# Antibody substitutions at an acidic, aromatic site on CutA

A tryptophan, accompanied by tyrosines and ringed by glutamates, marked this site on CutA, the divalent-cation tolerance protein of a Saprospiraceae bacterium. The binder was an antibody Fv. All structures and binding outcomes here are computer predictions, not measurements.

Target sequence: MEVLLIYVTCPSREVAESLGKAVVEQRLAACYNAWQIQSFYWWENATNQEDEWVILLKTRPELESPIESVLLASHPYEVPCILRWSAKVNQDYGEWIYRETKPGN

Starting antibody: VH: EVQLVESGGGLVQPGGSLRLSCAASGFTIRSYVMHWVRQAPGKGLEWVAYIRVSKGIIYYADSVKGRFTISADTSKNTAYLQMNSLRAEDTAVYYCARDRHPAISRLRHFAYWGQGTLVTVSS VL: DIQMTQSPSSLSASVGDRVTITCRASQSIEFYLAWYQQKPGKAPKLLIYSVSSLQSGVPSRFSGSRSGTDFTLTISSLQPEDFATYYCQQSYDSSGLTFGQGTKVEIK

Predicted starting complex, target first:
Amino acid sequence: MEVLLIYVTCPSREVAESLGKAVVEQRLAACYNAWQIQSFYWWENATNQEDEWVILLKTRPELESPIESVLLASHPYEVPCILRWSAKVNQDYGEWIYRETKPGN
Amino acid sequence: EVQLVESGGGLVQPGGSLRLSCAASGFTIRSYVMHWVRQAPGKGLEWVAYIRVSKGIIYYADSVKGRFTISADTSKNTAYLQMNSLRAEDTAVYYCARDRHPAISRLRHFAYWGQGTLVTVSS
Amino acid sequence: DIQMTQSPSSLSASVGDRVTITCRASQSIEFYLAWYQQKPGKAPKLLIYSVSSLQSGVPSRFSGSRSGTDFTLTISSLQPEDFATYYCQQSYDSSGLTFGQGTKVEIK
């Protein structure tokens, strides 16, 4: 059974949690995981080193576009990372993800 | 180590001009937004202006718009505040500040401050 | 402009007390809130950015929280070095950054 994973980098824990909660509370994802990372990157001809936070959203494939819209509306970066890929999961976990991301009746 | 050093403050008559400088070290101002924040004696903090150095994007508080000009010189790693048509209410300690995050982030939360330079506008 | 209203304007407290300072935004500002500490004759010091993230070197007795447009700075056990003036600041409006009017914390 396949689900969609969406990886988003954020400048703080509060941004990560705010975006993650907004997506999950709208039933656009079943859950998110969050963790801190260290980042090193080029921006405007200089290198930068920052502590960042990641959310990993777990959802159904057809919800990619509405999730991206929610994230882009509030993300404080000019060029936010919204990375996605498909993953195979154990059947009961995948069924739970699909069940929790059904539109409200 | 990130450091910001303000200079150029002093006593000036109403209608006069001063130019403040903020010399930065430990980072390149090109990657950041640089701010001026002021504090009148015995009063709270008031944001004055900022510049997104790499793009030249500038904002001013309404209280100084048209009278103050913020600028930057990346070759000297220095930000400036040109203050014209000074008024008594411009009397304050002027701080230079830098955001916690690089300019890619819109979180304007000032992690680094200079020690301030006093501007006194008095006849 | 987005107005930031702090309360109380001043308070007296003893070492070891739990201190709570509130800042109310005149509209939604999402996570665009910071807290600063300032001692007389010194520049402000960032305590908390993005509502509840501690700036490096800030003791864990400081915490921040949000309920709607109400934001709270809490000092769980007041220390002698915590007697200062505290400011909140919003950055939601990139064209008009604003501070609260300040809260002075004094020794009882």
């Amino acid at each position: 059974m396949e689900v969609l994973l969406i990886y988003v980098t954020c400048p703080s824990r509060e941004v990560a949690e705010s975006l993650g909660k907004a997506v999950v509370e709208q039933r656009l994802a079943a859950c998110y995981n969050a963790w801190q990372i260290q980042s090193f990157y080029w921006w405007e001809n200089a290198t930068n080193q920052e502590d960042e936070w990641v959310i990993l959203l777990k959802t159904r494939p057809e919800l990619e576009s509405p999730i991206e819209s929610v994230l882009l509306a509030s993300h404080p970066y000019e060029v936010p990372c919204i990375l996605r890929w498909s993953a195979k999961v154990n059947q009961d976990y995948g069924e739970w993800i699909y069940r929790e991301t059904k539109p409200g009746n | 180590e990130v450091q910001l050093v303000e200079s150029g403050g002093g006593l000036v008559q109403p209608g006069g001009s001063l130019r403040l400088s903020c010399a930065a070290s430990g980072f390149t101002i090109r990657s950041y937004v640089m701010h001026w924040v002021r504090q009148a004696p015995g009063k709270g903090l008031e944001w004055v202006a900022y510049i997104r150095v790499s793009k030249g994007i500038i904002y001013y508080a309404d209280s100084v718009k048209g009278r103050f000009t913020i600028s930057a010189d990346t070759s000297k790693n220095t930000a400036y505040l040109q203050m014209n048509s000074l008024r008594a209410e411009d009397t304050a300690v002027y701080y230079c500040a830098r955001d916690r995050h690089p300019a890619i982030s819109r979180l304007r939360h000032f992690a680094y401050w200079g020690q301030g330079t006093l501007v006194t506008v008095s006849s | 402009d987005i107005q930031m209203t702090q309360s109380p304007s001043s308070l007296s407290a003893s070492v070891g007390d739990r201190v709570t300072i509130t800042c109310r935004a005149s509209q939604s500002i999402e996570f665009y809130l910071a807290w600063y500490q300032q001692k007389p004759g010194k520049a402000p010091k960032l305590l908390i950015y993005s509502v509840s993230s501690l700036q490096s070197g800030v003791p864990s007795r400081f915490s921040g929280s949000r309920s709607g447009t109400d934001f709270t700075l809490t000092i769980s056990s007041l220390q002698p070095e915590d007697f200062a003036t505290y400011y909140c600041q919003q950055s939601y409006d990139s064209s008009g950054l604003t501070f609260g009017q300040g809260t002075k914390v004094e020794i009882k």

Numbering runs sequentially along each chain, without an antibody numbering scheme. In the starting model, CDR-H3 lay across target Pro11, Trp43 and the loop from Pro76 to Glu78. CDR-H2 met target Glu44 and Glu78, while the light chain covered the helix carrying Glu14, Val15 and Ser18. Each trial was compared with the baseline, the best design up to that point.

## Heavy-chain R30V

R30V left predicted binding essentially unchanged and was not kept. This CDR-H1 arginine only grazed target Glu44, as did the valine, so its charge apparently contributed little.

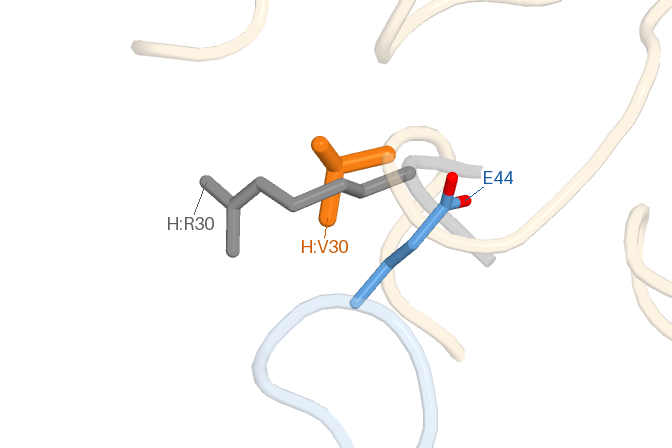
Heavy-chain R30V beside target Glu44, with the old side chain gray, the new one orange and target residues blue. Throughout, dashed lines are the polar contacts of just the one model drawn; the description keeps to bonds found in a majority of the models.

## Heavy-chain I104R

With I104R the modelled interaction got stronger, and the variant became the baseline. In CDR-H3, isoleucine had packed against target Trp43 and Tyr77 and made a backbone hydrogen bond with Glu78. Arginine preserved all this, extended the packing to target Tyr41, hydrogen-bonded to Tyr41 and Tyr77, and formed salt bridges with Glu50 and Glu52. Its long stem and flat, charged tip probably suited a patch where aromatic rings adjoined acids.

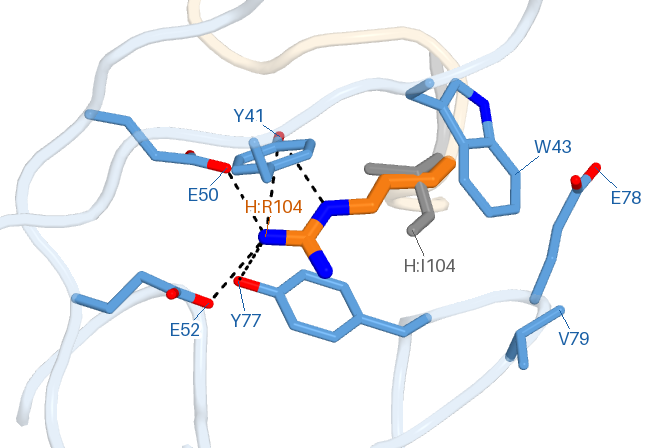
Heavy-chain I104R among target Tyr41, Trp43, Glu50, Glu52, Tyr77 and Glu78.

## Heavy-chain L107I

Predicted binding held steady with L107I, so leucine stayed. This CDR-H3 position exchanged packing on target Pro11 for packing on Pro76. Elsewhere, heavy-chain Lys55 gained a salt bridge to target Glu78 and light-chain Ser50 met target Glu14, while light-chain Tyr32 lost target Pro76. The gains and losses seemed to cancel.

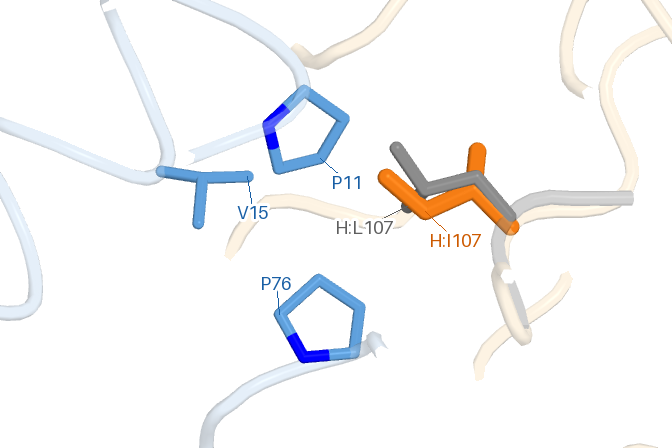
Heavy-chain L107I near target Pro11, Val15 and Pro76.

## Light-chain Y32E

Y32E sharply reduced predicted binding and was discarded. The CDR-L1 tyrosine had rested against target Pro76; with glutamate, the antibody could not be placed reliably. Aromatic faces stack well on proline, and a carboxylate was probably a poor replacement.

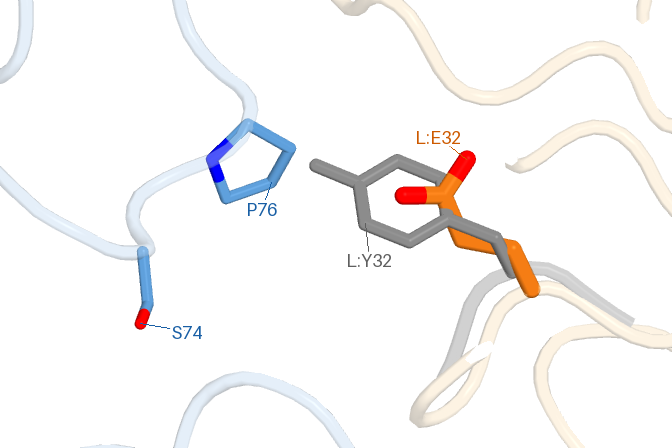
Light-chain Y32E beside target Ser74 and Pro76.

## Heavy-chain R106Y

The modelled interaction became much weaker with R106Y, which was dropped. The CDR-H3 arginine had hydrogen-bonded to the backbone of target His75, packed on Pro76 and paired with that proline backbone to backbone. The variant gave no dependable binding geometry, perhaps because a rigid ring could not follow the loop as arginine had.

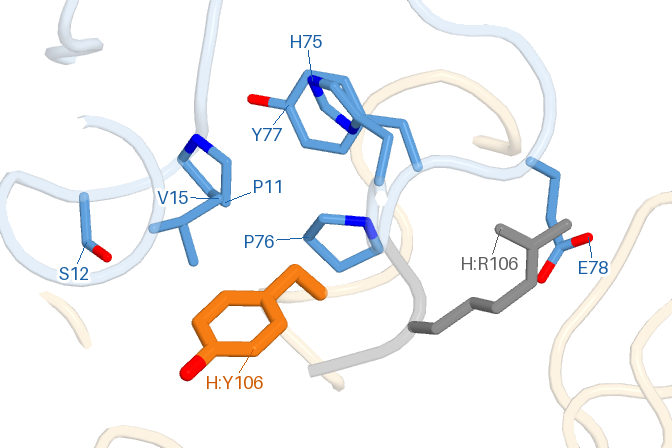
Heavy-chain R106Y at the target loop containing His75, Pro76, Tyr77 and Glu78.

## Heavy-chain H101Y

H101Y improved predicted binding and was carried forward. In the baseline, this CDR-H3 histidine only packed on target Pro11. Tyrosine packed there too and hydrogen-bonded to the proline's backbone, a bond histidine had made in the starting model. A longer donor may have reached that backbone more readily.

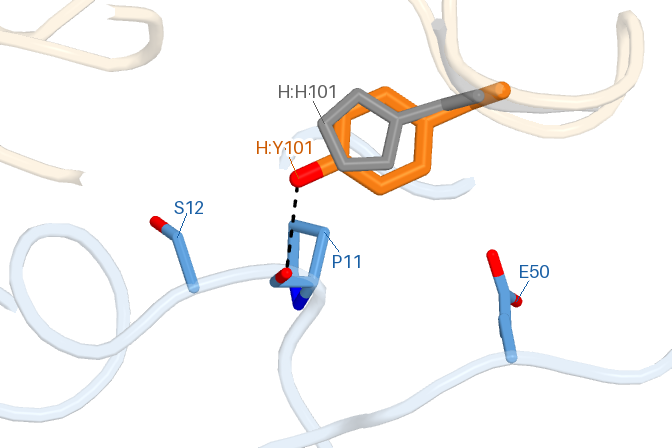
Heavy-chain H101Y near target Pro11, Ser12 and Glu50.

## Light-chain F31M

A large drop in predicted binding followed F31M, and phenylalanine was retained. Its ring in CDR-L1 had spanned target Val15, Ser18 and Pro76, linking helix and loop. Methionine touched only target Glu14, suggesting that a flexible hydrophobic chain could not cover the same surface.

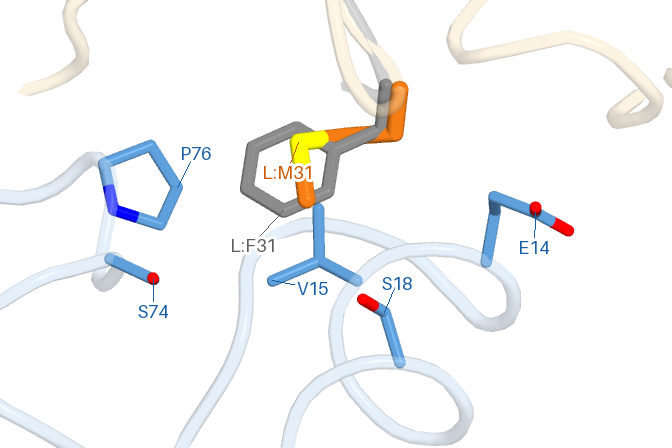
Light-chain F31M near target Glu14, Val15, Ser18 and Pro76.

## Light-chain S50E

S50E made no appreciable difference to predicted binding and was not adopted. Like the CDR-L2 serine, the new glutamate hydrogen-bonded to target Ser12. It also packed on target Glu14, where like charges may have offset any benefit.

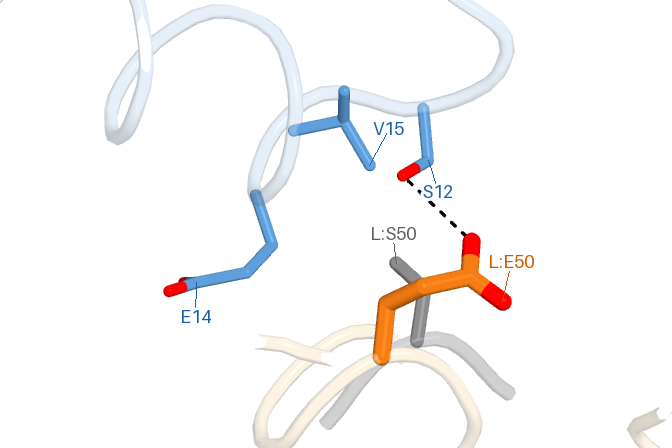
Light-chain S50E beside target Ser12, Glu14 and Val15.

## Light-chain F31L

F31L greatly weakened the modelled interaction and was set aside. Leucine kept target Val15 and picked up Glu14 but lost Ser18 and Pro76; heavy-chain Ser54 newly packed on target Glu44. Like methionine, leucine missed the proline, so the ring's breadth appeared to matter beyond hydrophobicity alone.

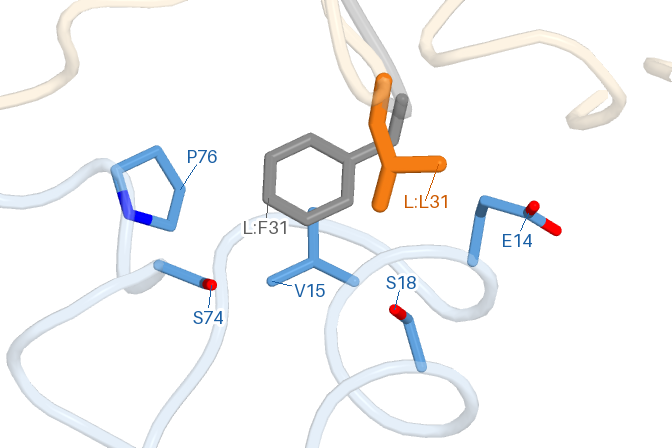
Light-chain F31L near target Glu14, Val15, Ser18 and Pro76.

## Light-chain S50Q

Predicted binding fell steeply with S50Q, so serine remained. Glutamine still hydrogen-bonded to target Ser12, and the similarly sized glutamate had been tolerated. The contacts did not explain the loss.

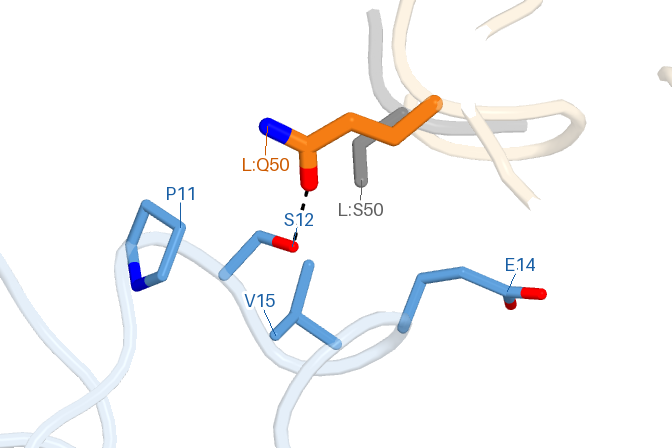
Light-chain S50Q near target Pro11, Ser12, Glu14 and Val15.

## Heavy-chain R104F

R104F left the modelled interaction about as strong as before, and the baseline stood. Phenylalanine kept the packing on target Tyr41, Trp43 and Tyr77 and the backbone bond to Glu78, but gave up arginine's salt bridges and tyrosine hydrogen bonds. Heavy-chain Tyr101 gained packing on target Glu50, heavy-chain Pro102 switched from target Asn48 to Trp43, and heavy-chain Arg52 lost its bridge to target Glu44. Ring-to-ring packing may have compensated for the missing charge.

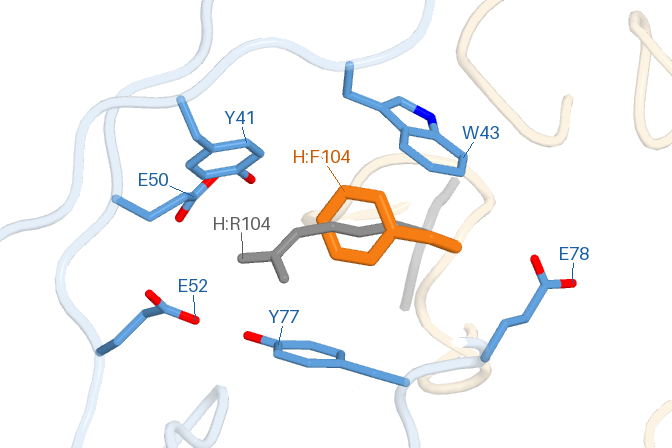
Heavy-chain R104F among target Tyr41, Trp43, Glu50, Glu52 and Tyr77.

## Light-chain Y32M

With Y32M, predicted binding was heavily reduced, and the substitution was rejected. Tyrosine's packing on target Pro76 gave way to an uncertain placement of the antibody. Since both a charged and a hydrophobic replacement had this effect, the ring itself was probably needed.

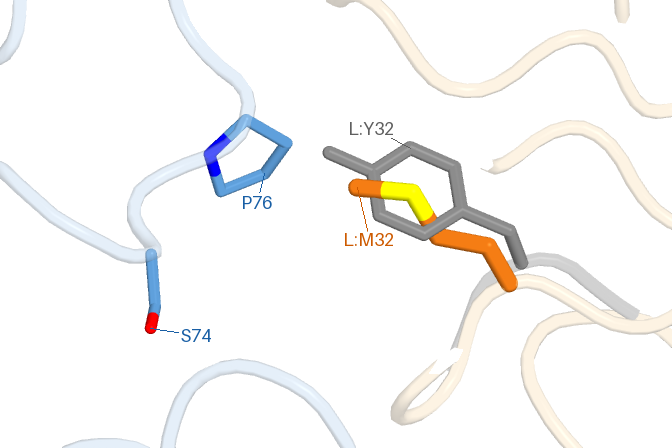
Light-chain Y32M beside target Ser74 and Pro76.

## Heavy-chain R30K

R30K was neutral for predicted binding and was not taken forward. Arginine brushed target Glu44 and Asn45, and lysine only Glu44. As with valine, the result suggested a position at the margin of the interface.

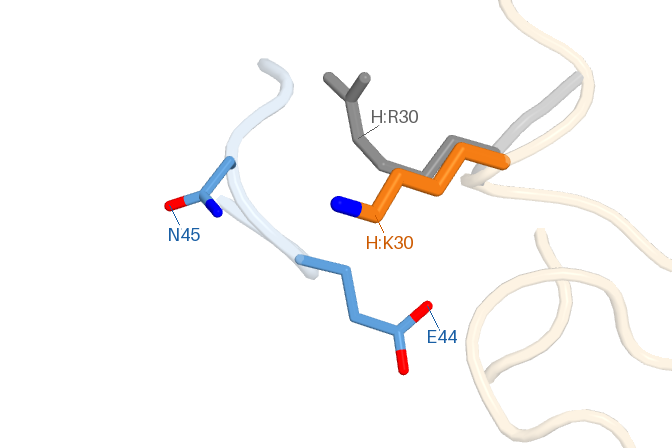
Heavy-chain R30K near target Glu44 and Asn45.

## Light-chain S50Y

The modelled interaction was far weaker with S50Y, which was abandoned. Serine had hydrogen-bonded to target Ser12, whereas the tyrosine variant had no reliable arrangement on the target. The ring may have crowded the start of the helix, though size alone could not account for the contrast between glutamate and glutamine.

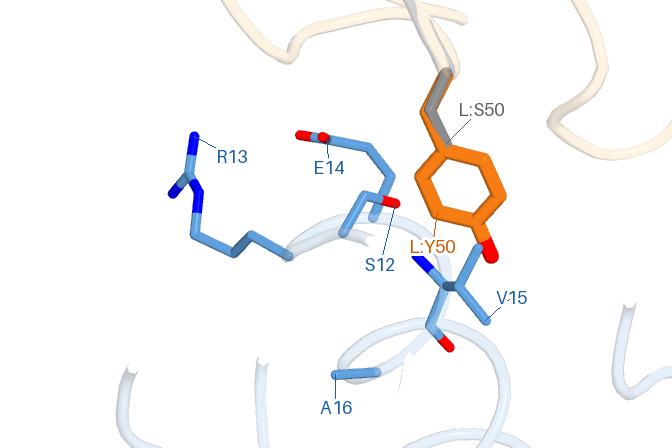
Light-chain S50Y, laid onto the baseline pose, near target Ser12, Arg13, Glu14 and Val15.

## Heavy-chain R104M

R104M reduced predicted binding, leaving arginine in place. Methionine still packed on target Tyr41, Trp43 and Tyr77 and kept the backbone bond, but lost the bridges to Glu50 and Glu52 and the hydrogen bonds to the tyrosines. It touched the same residues as phenylalanine had, so the difference plausibly lay in its lack of a flat stacking face.

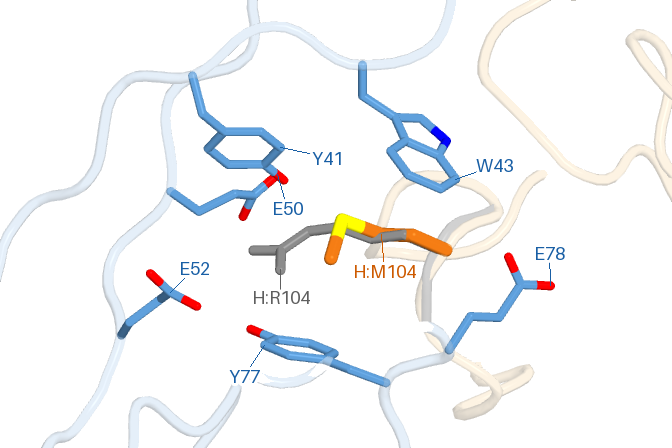
Heavy-chain R104M among target Tyr41, Trp43, Glu50, Glu52 and Tyr77.

## Heavy-chain R104I

Reverting to isoleucine with R104I weakened the modelled interaction, and the baseline was kept. Only packing on target Trp43 and the backbone bond to Glu78 survived, although heavy-chain Tyr101 gained contact with target Glu50. The short, branched side chain seemed to offer neither stacking nor electrostatic attraction.

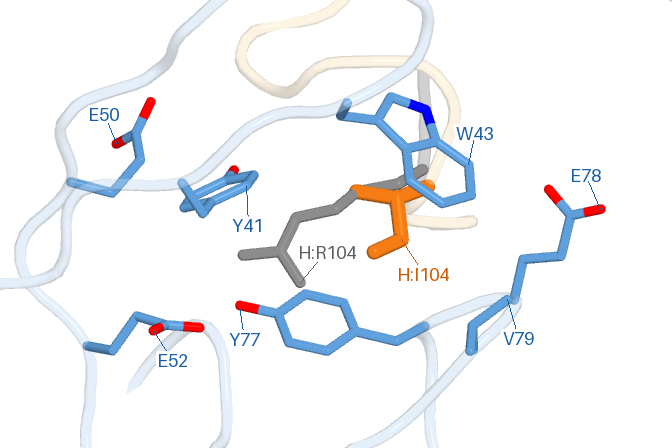
Heavy-chain R104I among target Tyr41, Trp43, Glu50, Glu52 and Tyr77.

## Heavy-chain Y101R

Predicted binding improved with Y101R, making this variant the baseline. Arginine retained tyrosine's packing and backbone hydrogen bond at target Pro11. It added a hydrogen bond to the backbone of target Asp51, plus packing and a salt bridge with Glu50. A long, positively charged donor could apparently serve both the proline loop and the acidic strand.

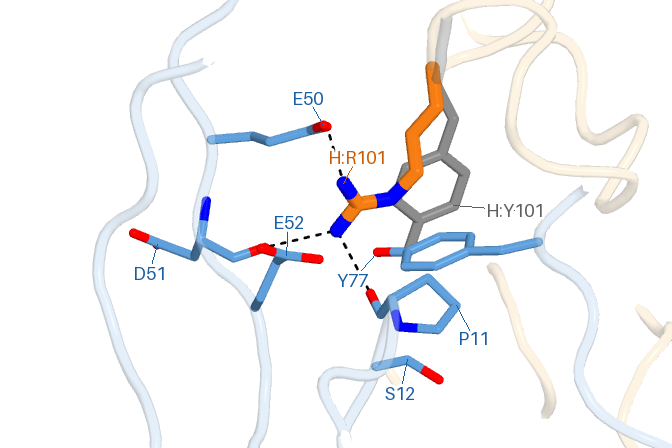
Heavy-chain Y101R near target Pro11, Glu50, Asp51 and Glu52.

## The resulting design

The best design carried heavy-chain H101R+I104R, with position 101 having passed through tyrosine. Its predicted binding was much improved over the start, and its interface was modelled with moderate confidence.

Final antibody: VH: EVQLVESGGGLVQPGGSLRLSCAASGFTIRSYVMHWVRQAPGKGLEWVAYIRVSKGIIYYADSVKGRFTISADTSKNTAYLQMNSLRAEDTAVYYCARDRRPARSRLRHFAYWGQGTLVTVSS VL: DIQMTQSPSSLSASVGDRVTITCRASQSIEFYLAWYQQKPGKAPKLLIYSVSSLQSGVPSRFSGSRSGTDFTLTISSLQPEDFATYYCQQSYDSSGLTFGQGTKVEIK

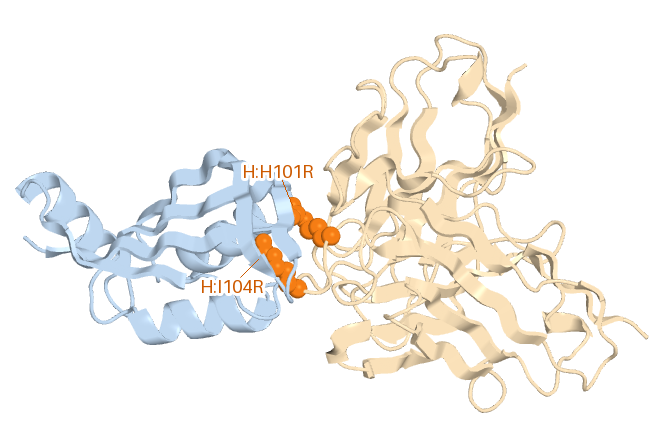
The whole final complex, with the target pale blue, the antibody pale orange and the side chains that differ from the start as orange spheres.

## What the predictions favored at this site

The predictions favored a positively charged CDR-H3 facing target Glu50 and Glu52. Heavy-chain position 101 did best with arginine, linking target Pro11 to the acidic strand. Heavy-chain position 104 called for a flat group against target Tyr41, Trp43 and Tyr77: arginine and phenylalanine were comparable, while methionine and isoleucine fell short.

Target Pro76 appeared to be the other anchor, held by heavy-chain Arg106 and the rings of light-chain Phe31 and Tyr32. Every replacement tried at these positions greatly reduced predicted binding, which argued against removing either ring or putting tyrosine at heavy-chain 106. Light-chain position 50 accepted serine or glutamate beside target Ser12, but glutamine and tyrosine were best avoided.

Heavy-chain position 30 tolerated valine or lysine, and heavy-chain 107 tolerated isoleucine, without predicted gain. Heavy-chain Arg52 and Lys55 supplied further salt bridges around target Glu44 and Glu78, as did light-chain framework Arg66 at target Glu14, but their importance went untested.